# Nanobody edits against a Polaribacter plasmid stabilization protein

The target was a plasmid stabilization protein from Polaribacter, and the site lay mainly across its strands and loops.

Target sequence: MKLKIIWTIKAENDLNSIFEKVKEMTLSENLAQNAVNEIFETSTNIHFTEQFQVDEFLGKPYRRIIVRNYKVIYISKNDKEILILHIFNTSQSPSKLLRE

Starting nanobody: QVKLEESGGGLVQAGGSLRLSCAASGRISDNYIMGWFRQTPGKERELVAAIFSGDDFTHYADSVKGRFTISRDNAKSTVYLQMNSLKPEDTAVYYCAARDGDTDKSYWGPGTQVTVSS

Modelled complex:
Amino acid sequence: MKLKIIWTIKAENDLNSIFEKVKEMTLSENLAQNAVNEIFETSTNIHFTEQFQVDEFLGKPYRRIIVRNYKVIYISKNDKEILILHIFNTSQSPSKLLRE
Amino acid sequence: QVKLEESGGGLVQAGGSLRLSCAASGRISDNYIMGWFRQTPGKERELVAAIFSGDDFTHYADSVKGRFTISRDNAKSTVYLQMNSLKPEDTAVYYCAARDGDTDKSYWGPGTQVTVSS
């Protein structure tokens, strides 16, 4: 049985902000879309709560996914649902933005 | 460079209330998490409450839900923890902490002692 992935309004806004920032920095919608797609696809492929490491700052029960230079913070809402809370941009390095 | 400084700790009787404040000086990006952690001797530090930038999304440890409220002063980089219905089990050093989402750096205050007597 797959876990249901629920995106908070904050997390959706974080994705949109990442798209616009990558587009501005790279002058490429394609690179911006690739970054957001990778974050989205990785975040929707959570199959069990403990799949990714505990977040070093928040500690249990918060977990984080590292995708490129971003951290996706999530928590188990219950045994069937995952809540995506926040997406951090941990670096402004152009090389990370231009990958693929 | 960011510095965090807690205030408002002290001694209070069980059932009482305290309000902790955390003032930040220096520059944190608009994309951050701030929160309160607590630690008793010999135990791991635990998250008490966190507030996320943006829509002020908040989370609480189960042991404090309904009794503690985290809030933020939008005009200042100040975060509060209102602690009501205090129990002796809440006795700990309380730390303010912040994580800058643009640099992934974490900052910690020196801590303030909260002691709840029966």

Initially, several binder side chains surrounded target loop residue Phe57, while others reached the target's Tyr62, Leu85, His86 and Phe88 on the strands. Numbering runs sequentially along each chain, without an antibody scheme. Every structure and binding outcome here came from computation, not experiment.

Variant 1. With F52E, S53W and D104G, predicted engagement with the target was impaired. Binder Phe52 had rested against target His86, and binder Asp104 had formed a salt bridge with target Lys71. Losing either may have hurt, but the variant could not be placed reliably.

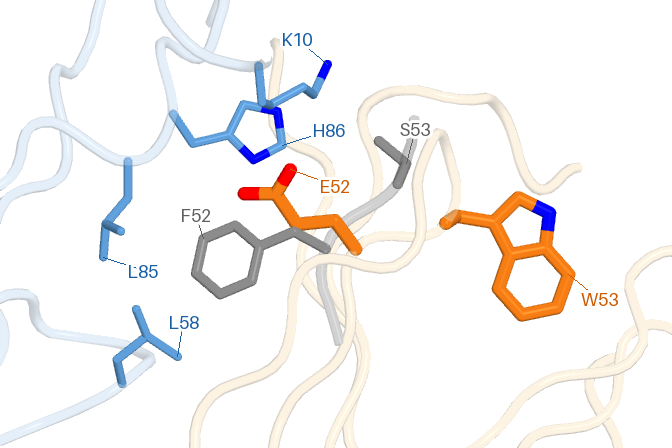
F52E and S53W overlaid on the earlier pose, with old side chains gray, new ones orange, and target Lys10, Leu58, Leu85 and His86 blue. The close-ups each come from a single predicted structure, whose polar contacts are dashed; the discussion ignores those that don't recur across predictions.

Variant 2. Once the binder acquired N31S, the modelled complex was about as stable as before, and the edit was not kept. Binder Asn31, in CDR1, had hydrogen-bonded to target His86, which the shorter serine only grazed. That bond apparently contributed little.

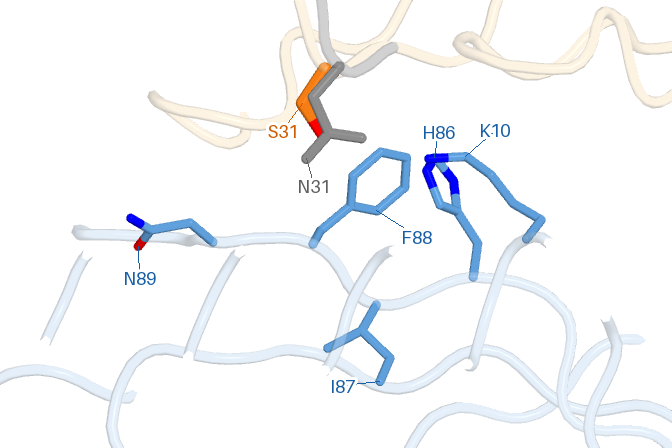
N31S beside target His86, Phe88 and Asn89.

Variant 3. According to the prediction, the N31G, Y32M and S106G variant bound worse than the working design. The glycines removed side chains that had met target His86 and Phe57. They may also have loosened the binder's loops, though no dependable pose emerged.

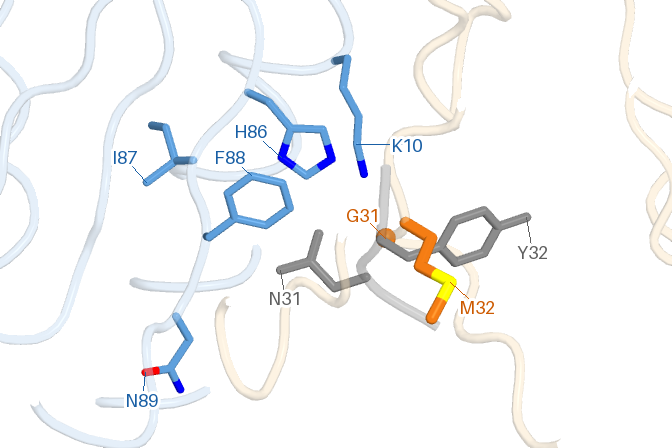
N31G and Y32M near target His86, Phe88 and Asn89.

Variant 4. With F52Y, A97V and D104F in place, the binder was expected to bind far worse. The original residues had contacted target His86, Phe57 and Lys71, respectively. Added bulk or the lost salt bridge could have been responsible, but the new geometry was uncertain.

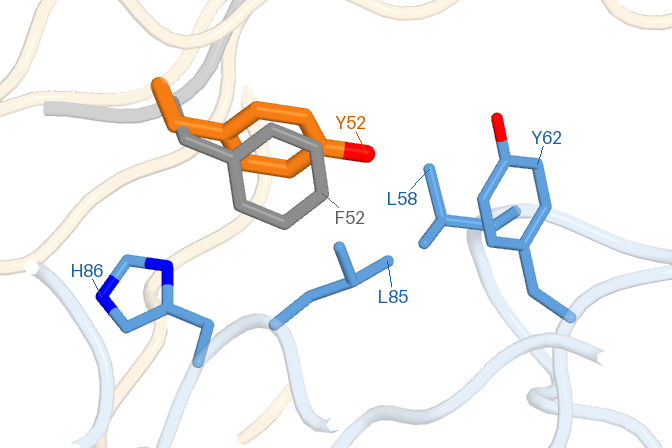
F52Y overlaid on the earlier pose, with target Leu58, Tyr62, Leu85 and His86.

Variant 5. A98I and R99H went into CDR3; predicted affinity increased, making this the working design. Binder Arg99 had paired with target Asp55 but also lay near target Lys71, another positive charge. The largely neutral histidine still packed against target Phe57 and perhaps eased that repulsion, while binder residue 98 remained in marginal contact. The pose shifted: binder Asn31 gained a hydrogen bond to the target's Asn89 backbone, and binder Asp104 lost its salt bridge. Neither edit was tested alone.

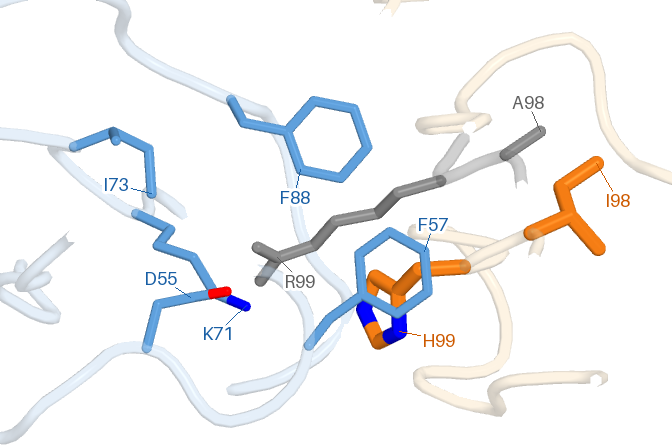
R99H and A98I with target Asp55, Phe57, Lys71 and Phe88.

Variant 6. When the binder took on N31L, D102N and D104L, predicted engagement was severely impaired, with no trustworthy pose. Leucine side chains cannot make hydrogen bonds like those from binder Asn31 to target Asn89 and binder Asp104 to target Gln92, a possible cause. Binder Asp102 had only brushed target Ser91.

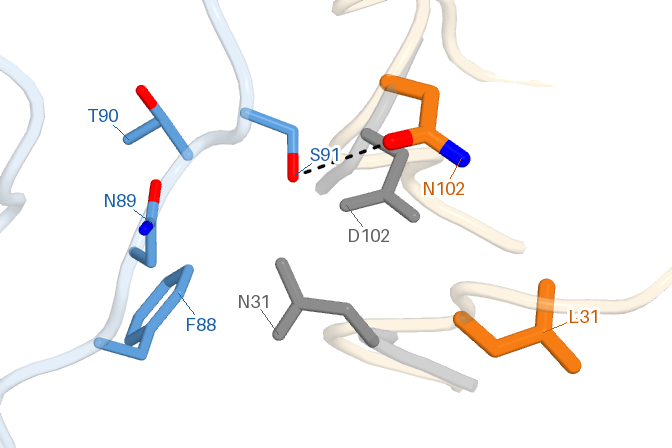
N31L and D102N alongside target Phe88 through Ser91.

Variant 7. Given F52E and S106T, the modelled complex was about as stable as before, so neither was kept. Binder Glu52 replaced aromatic packing against target His86 with a hydrogen bond, and binder His59 also bonded to that histidine. Binder Thr106 maintained contact with target Phe57, but binder Trp108 lost it. Gains and losses may have cancelled.

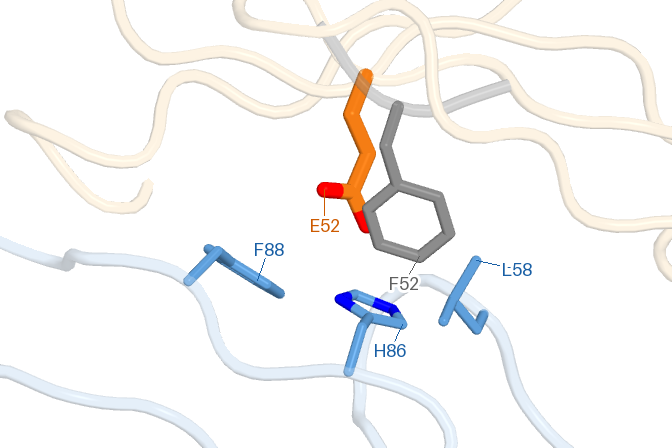
F52E with target Leu58, His86 and Phe88.

Variant 8. The N31Y variant was predicted to bind better and became the working design. The binder's tyrosine gave up the hydrogen bond to target Asn89 and lay along the target from Asn89 to Gln92. Elsewhere, binder Glu44 gained a salt bridge to target Lys60, while binder Gly101 lost a backbone bond to target Ser91. The broader packing and new charge pair plausibly outweighed both lost bonds.

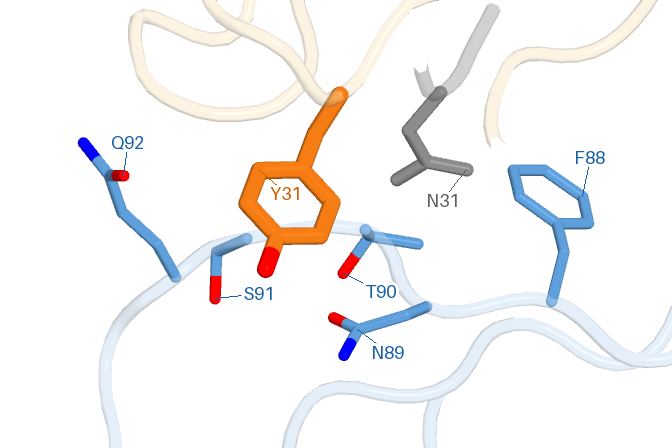
N31Y alongside target Phe88 through Gln92.

Variant 9. With G54I and G101N in place, expected binding was far worse. Binder residue 54 still made no steady contact, while Asn101 packed against target Phe88 and Thr90. Binder Tyr31 lost its contacts with target Thr90 and Ser91, suggesting that the asparagine and tyrosine competed for one loop.

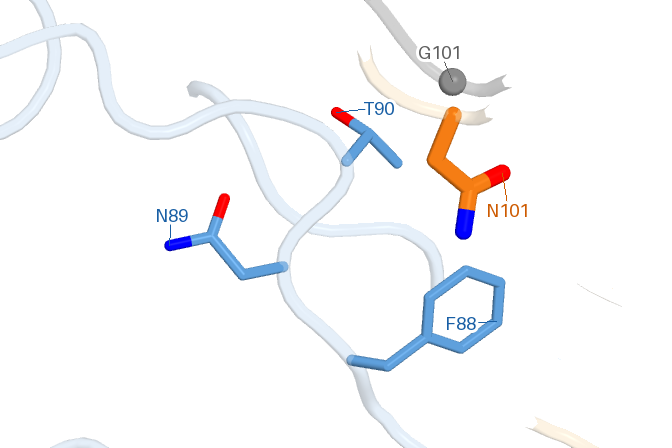
G101N with target Phe88, Asn89 and Thr90.

Variant 10. Y31N, G54I and G101N were made together; computed affinity increased, and all three entered the working design. Binder Asn31 regained its bond to the target's Asn89 backbone, binder Asn101 packed against target Phe88 and Thr90, and binder Ile54 grazed that phenylalanine. Binder Asp55 also gained a hydrogen bond to target His86. Only residue 31 differed from variant 9, so the value of the other two edits depended on it, perhaps because asparagine left more room.

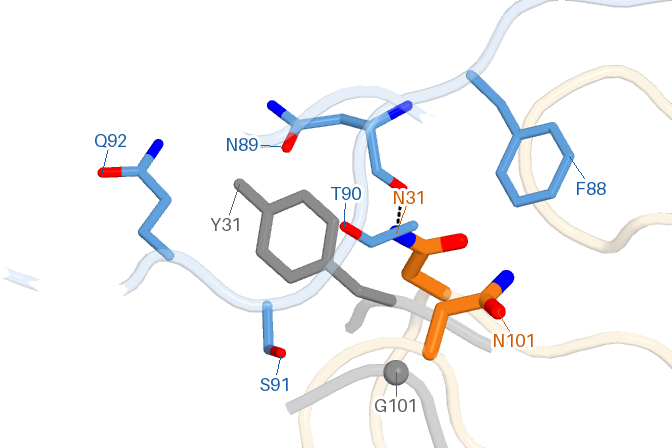
Y31N and G101N alongside target Phe88 through Gln92.

Variant 11. On taking up F52I, F57N and S106N, the binder showed impaired predicted engagement. Its Ile52 kept contact with target Phe88 but lost His86, and its Asn57 traded packing for hydrogen bonds to target helix residues Lys10 and Asp14. Binder residue 106 stayed peripheral. In the shifted pose, binder Asp55 lost a salt bridge to target Lys10; the new contacts apparently did not compensate.

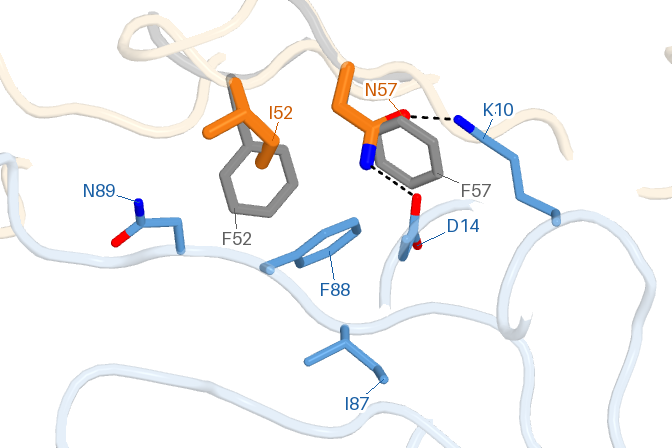
F57N and F52I near target Lys10, Asp14 and Phe88, with the old binder overlaid on the new pose.

Variant 12. After the binder acquired I33L, H59G and S106R, the modelled complex was much less stable and its pose unresolved. Binder Ile33 had packed against target Phe57, and binder His59 against target Tyr62 and Leu85. Removing the histidine ring or reshaping the surface around target Phe57 could have been costly.

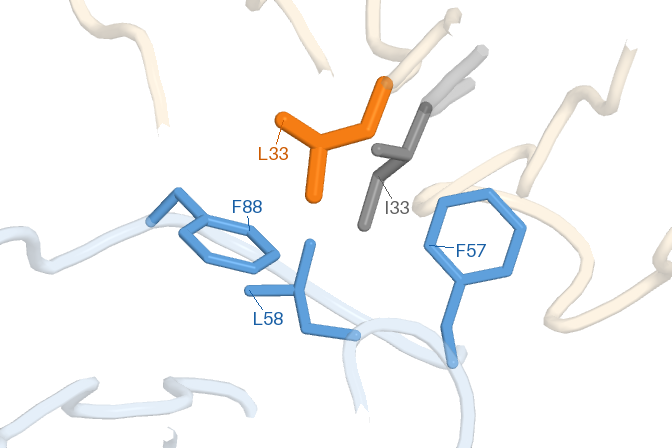
I33L with target Phe57, Leu58 and Phe88.

Variant 13. By the prediction, the G35I, A50G and F52Y variant bound far worse. Binder Gly35 and Ala50 had lightly touched target Phe57 and Leu58, respectively, while binder Phe52 lay against target His86 and Phe88. Crowding was possible, but without a reliable pose the cause stayed open.

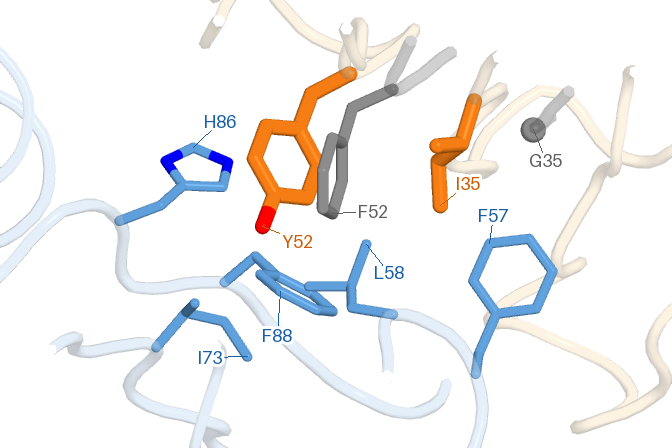
F52Y and G35I near target Phe57, Leu58, His86 and Phe88.

Variant 14. With G35A, F57S and A97P in place, the binder was expected to bind much more weakly. Its Ala35 and Pro97 both packed against target Phe57, and its Ser57 hydrogen-bonded to target His86. The cost may have come from losing the ring that had covered target Lys10 and His86, or from proline straining the backbone.

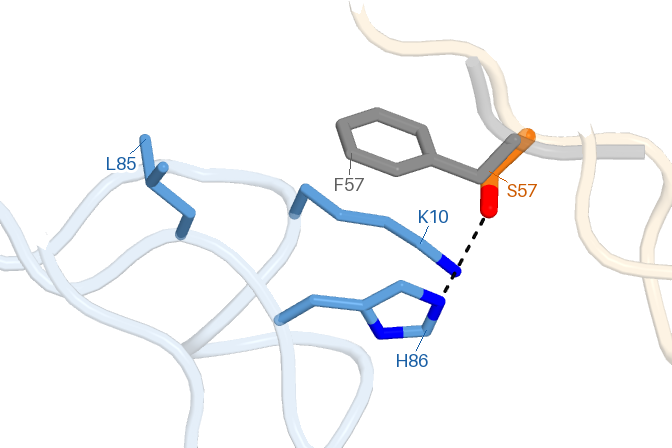
F57S with target Lys10, Leu85 and His86.

Variant 15. G35W, F57D and H59F were combined; predicted affinity fell steeply, and no credible pose was found. Tryptophan may have crowded target Phe57, while aspartate replaced the binder ring that had met target Lys10 and His86. The effect of changing binder His59, beside target Tyr62, could not be separated.

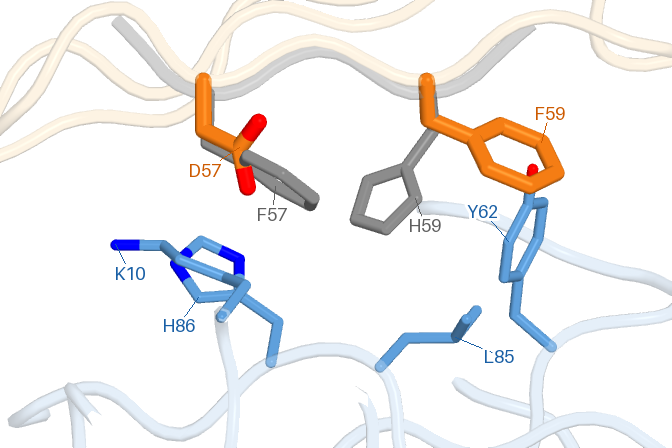
H59F and F57D overlaid on the earlier pose, with target Lys10, Tyr62, Leu85 and His86.

Variant 16. With N31D alone, predicted engagement was severely impaired. Binder Asp31 hydrogen-bonded to target Ser91 instead of the Asn89 backbone, and binder Asn101 lost its packing against target Phe88. Aspartate resembles asparagine in size but is charged and lacks its side-chain hydrogen-bond donor; either difference may have mattered.

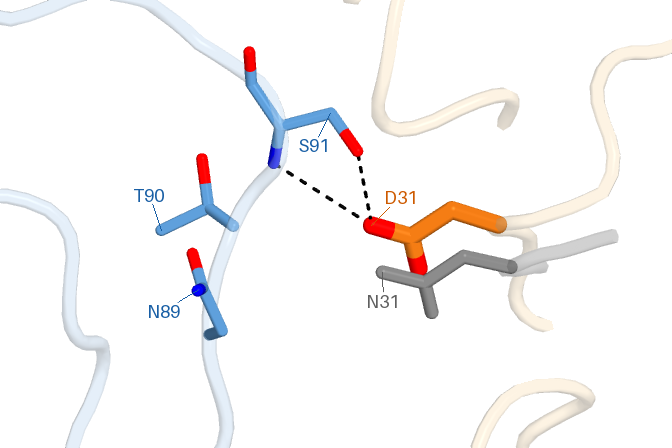
N31D with target Asn89, Thr90 and Ser91.

Variant 17. Once the binder acquired I54L, F57G and H99F, the modelled complex was far less stable. Binder Phe99 preserved packing against target Phe57, and binder Leu54 remained peripheral. Binder Gly57 scarcely reached target Lys10 and His86, making the missing ring a likely but unproven cause.

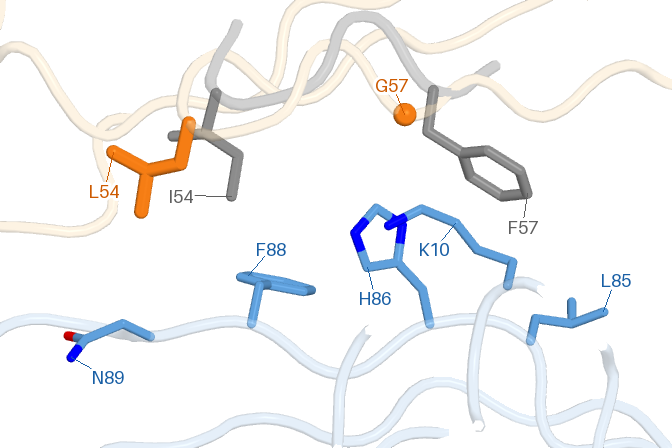
F57G and I54L near target Lys10, His86, Phe88 and Asn89.

The best design was variant 10, which differed from the start by G54I, A98I, R99H and G101N. It was predicted to bind far better than the starting nanobody, with moderate confidence in its interface.

Final sequence: QVKLEESGGGLVQAGGSLRLSCAASGRISDNYIMGWFRQTPGKERELVAAIFSIDDFTHYADSVKGRFTISRDNAKSTVYLQMNSLKPEDTAVYYCAIHDNDTDKSYWGPGTQVTVSS

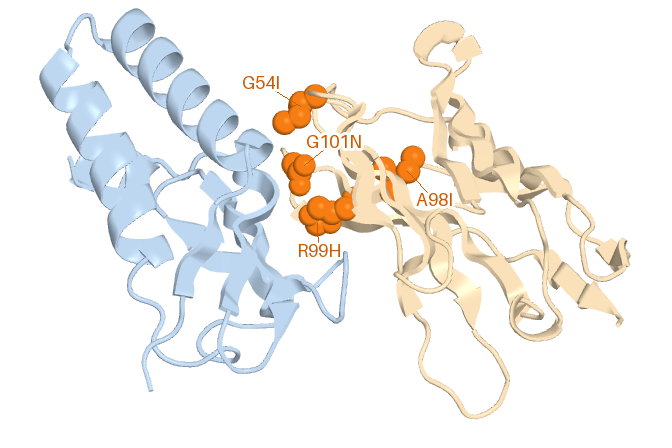
The final complex, with the target pale blue, the binder pale orange and side chains that differ from the start as orange spheres.

Overall, the predictions favored a snug, mostly uncharged surface around target Phe57, supplied by binder Ile33, Phe37, Ala97 and His99. Binder Leu47 and His59 covered target Tyr62. They also favored a ring at binder position 57 against target Lys10 and His86, with binder Asp55 making polar contacts to both. Position 52 kept phenylalanine, although a hydrogen-bonding glutamate was tolerated in one combination. Along target Phe88 to Thr90, the preferred pairing was neutral amides at binder positions 31 and 101, accompanied by Ile54.

With binder Ile54 and Asn101 present, the clearest things to avoid were tyrosine and aspartate at position 31. Every variant that replaced binder Phe57 or His59, or enlarged Gly35, also lost predicted affinity, though each carried other edits that may have shared the blame.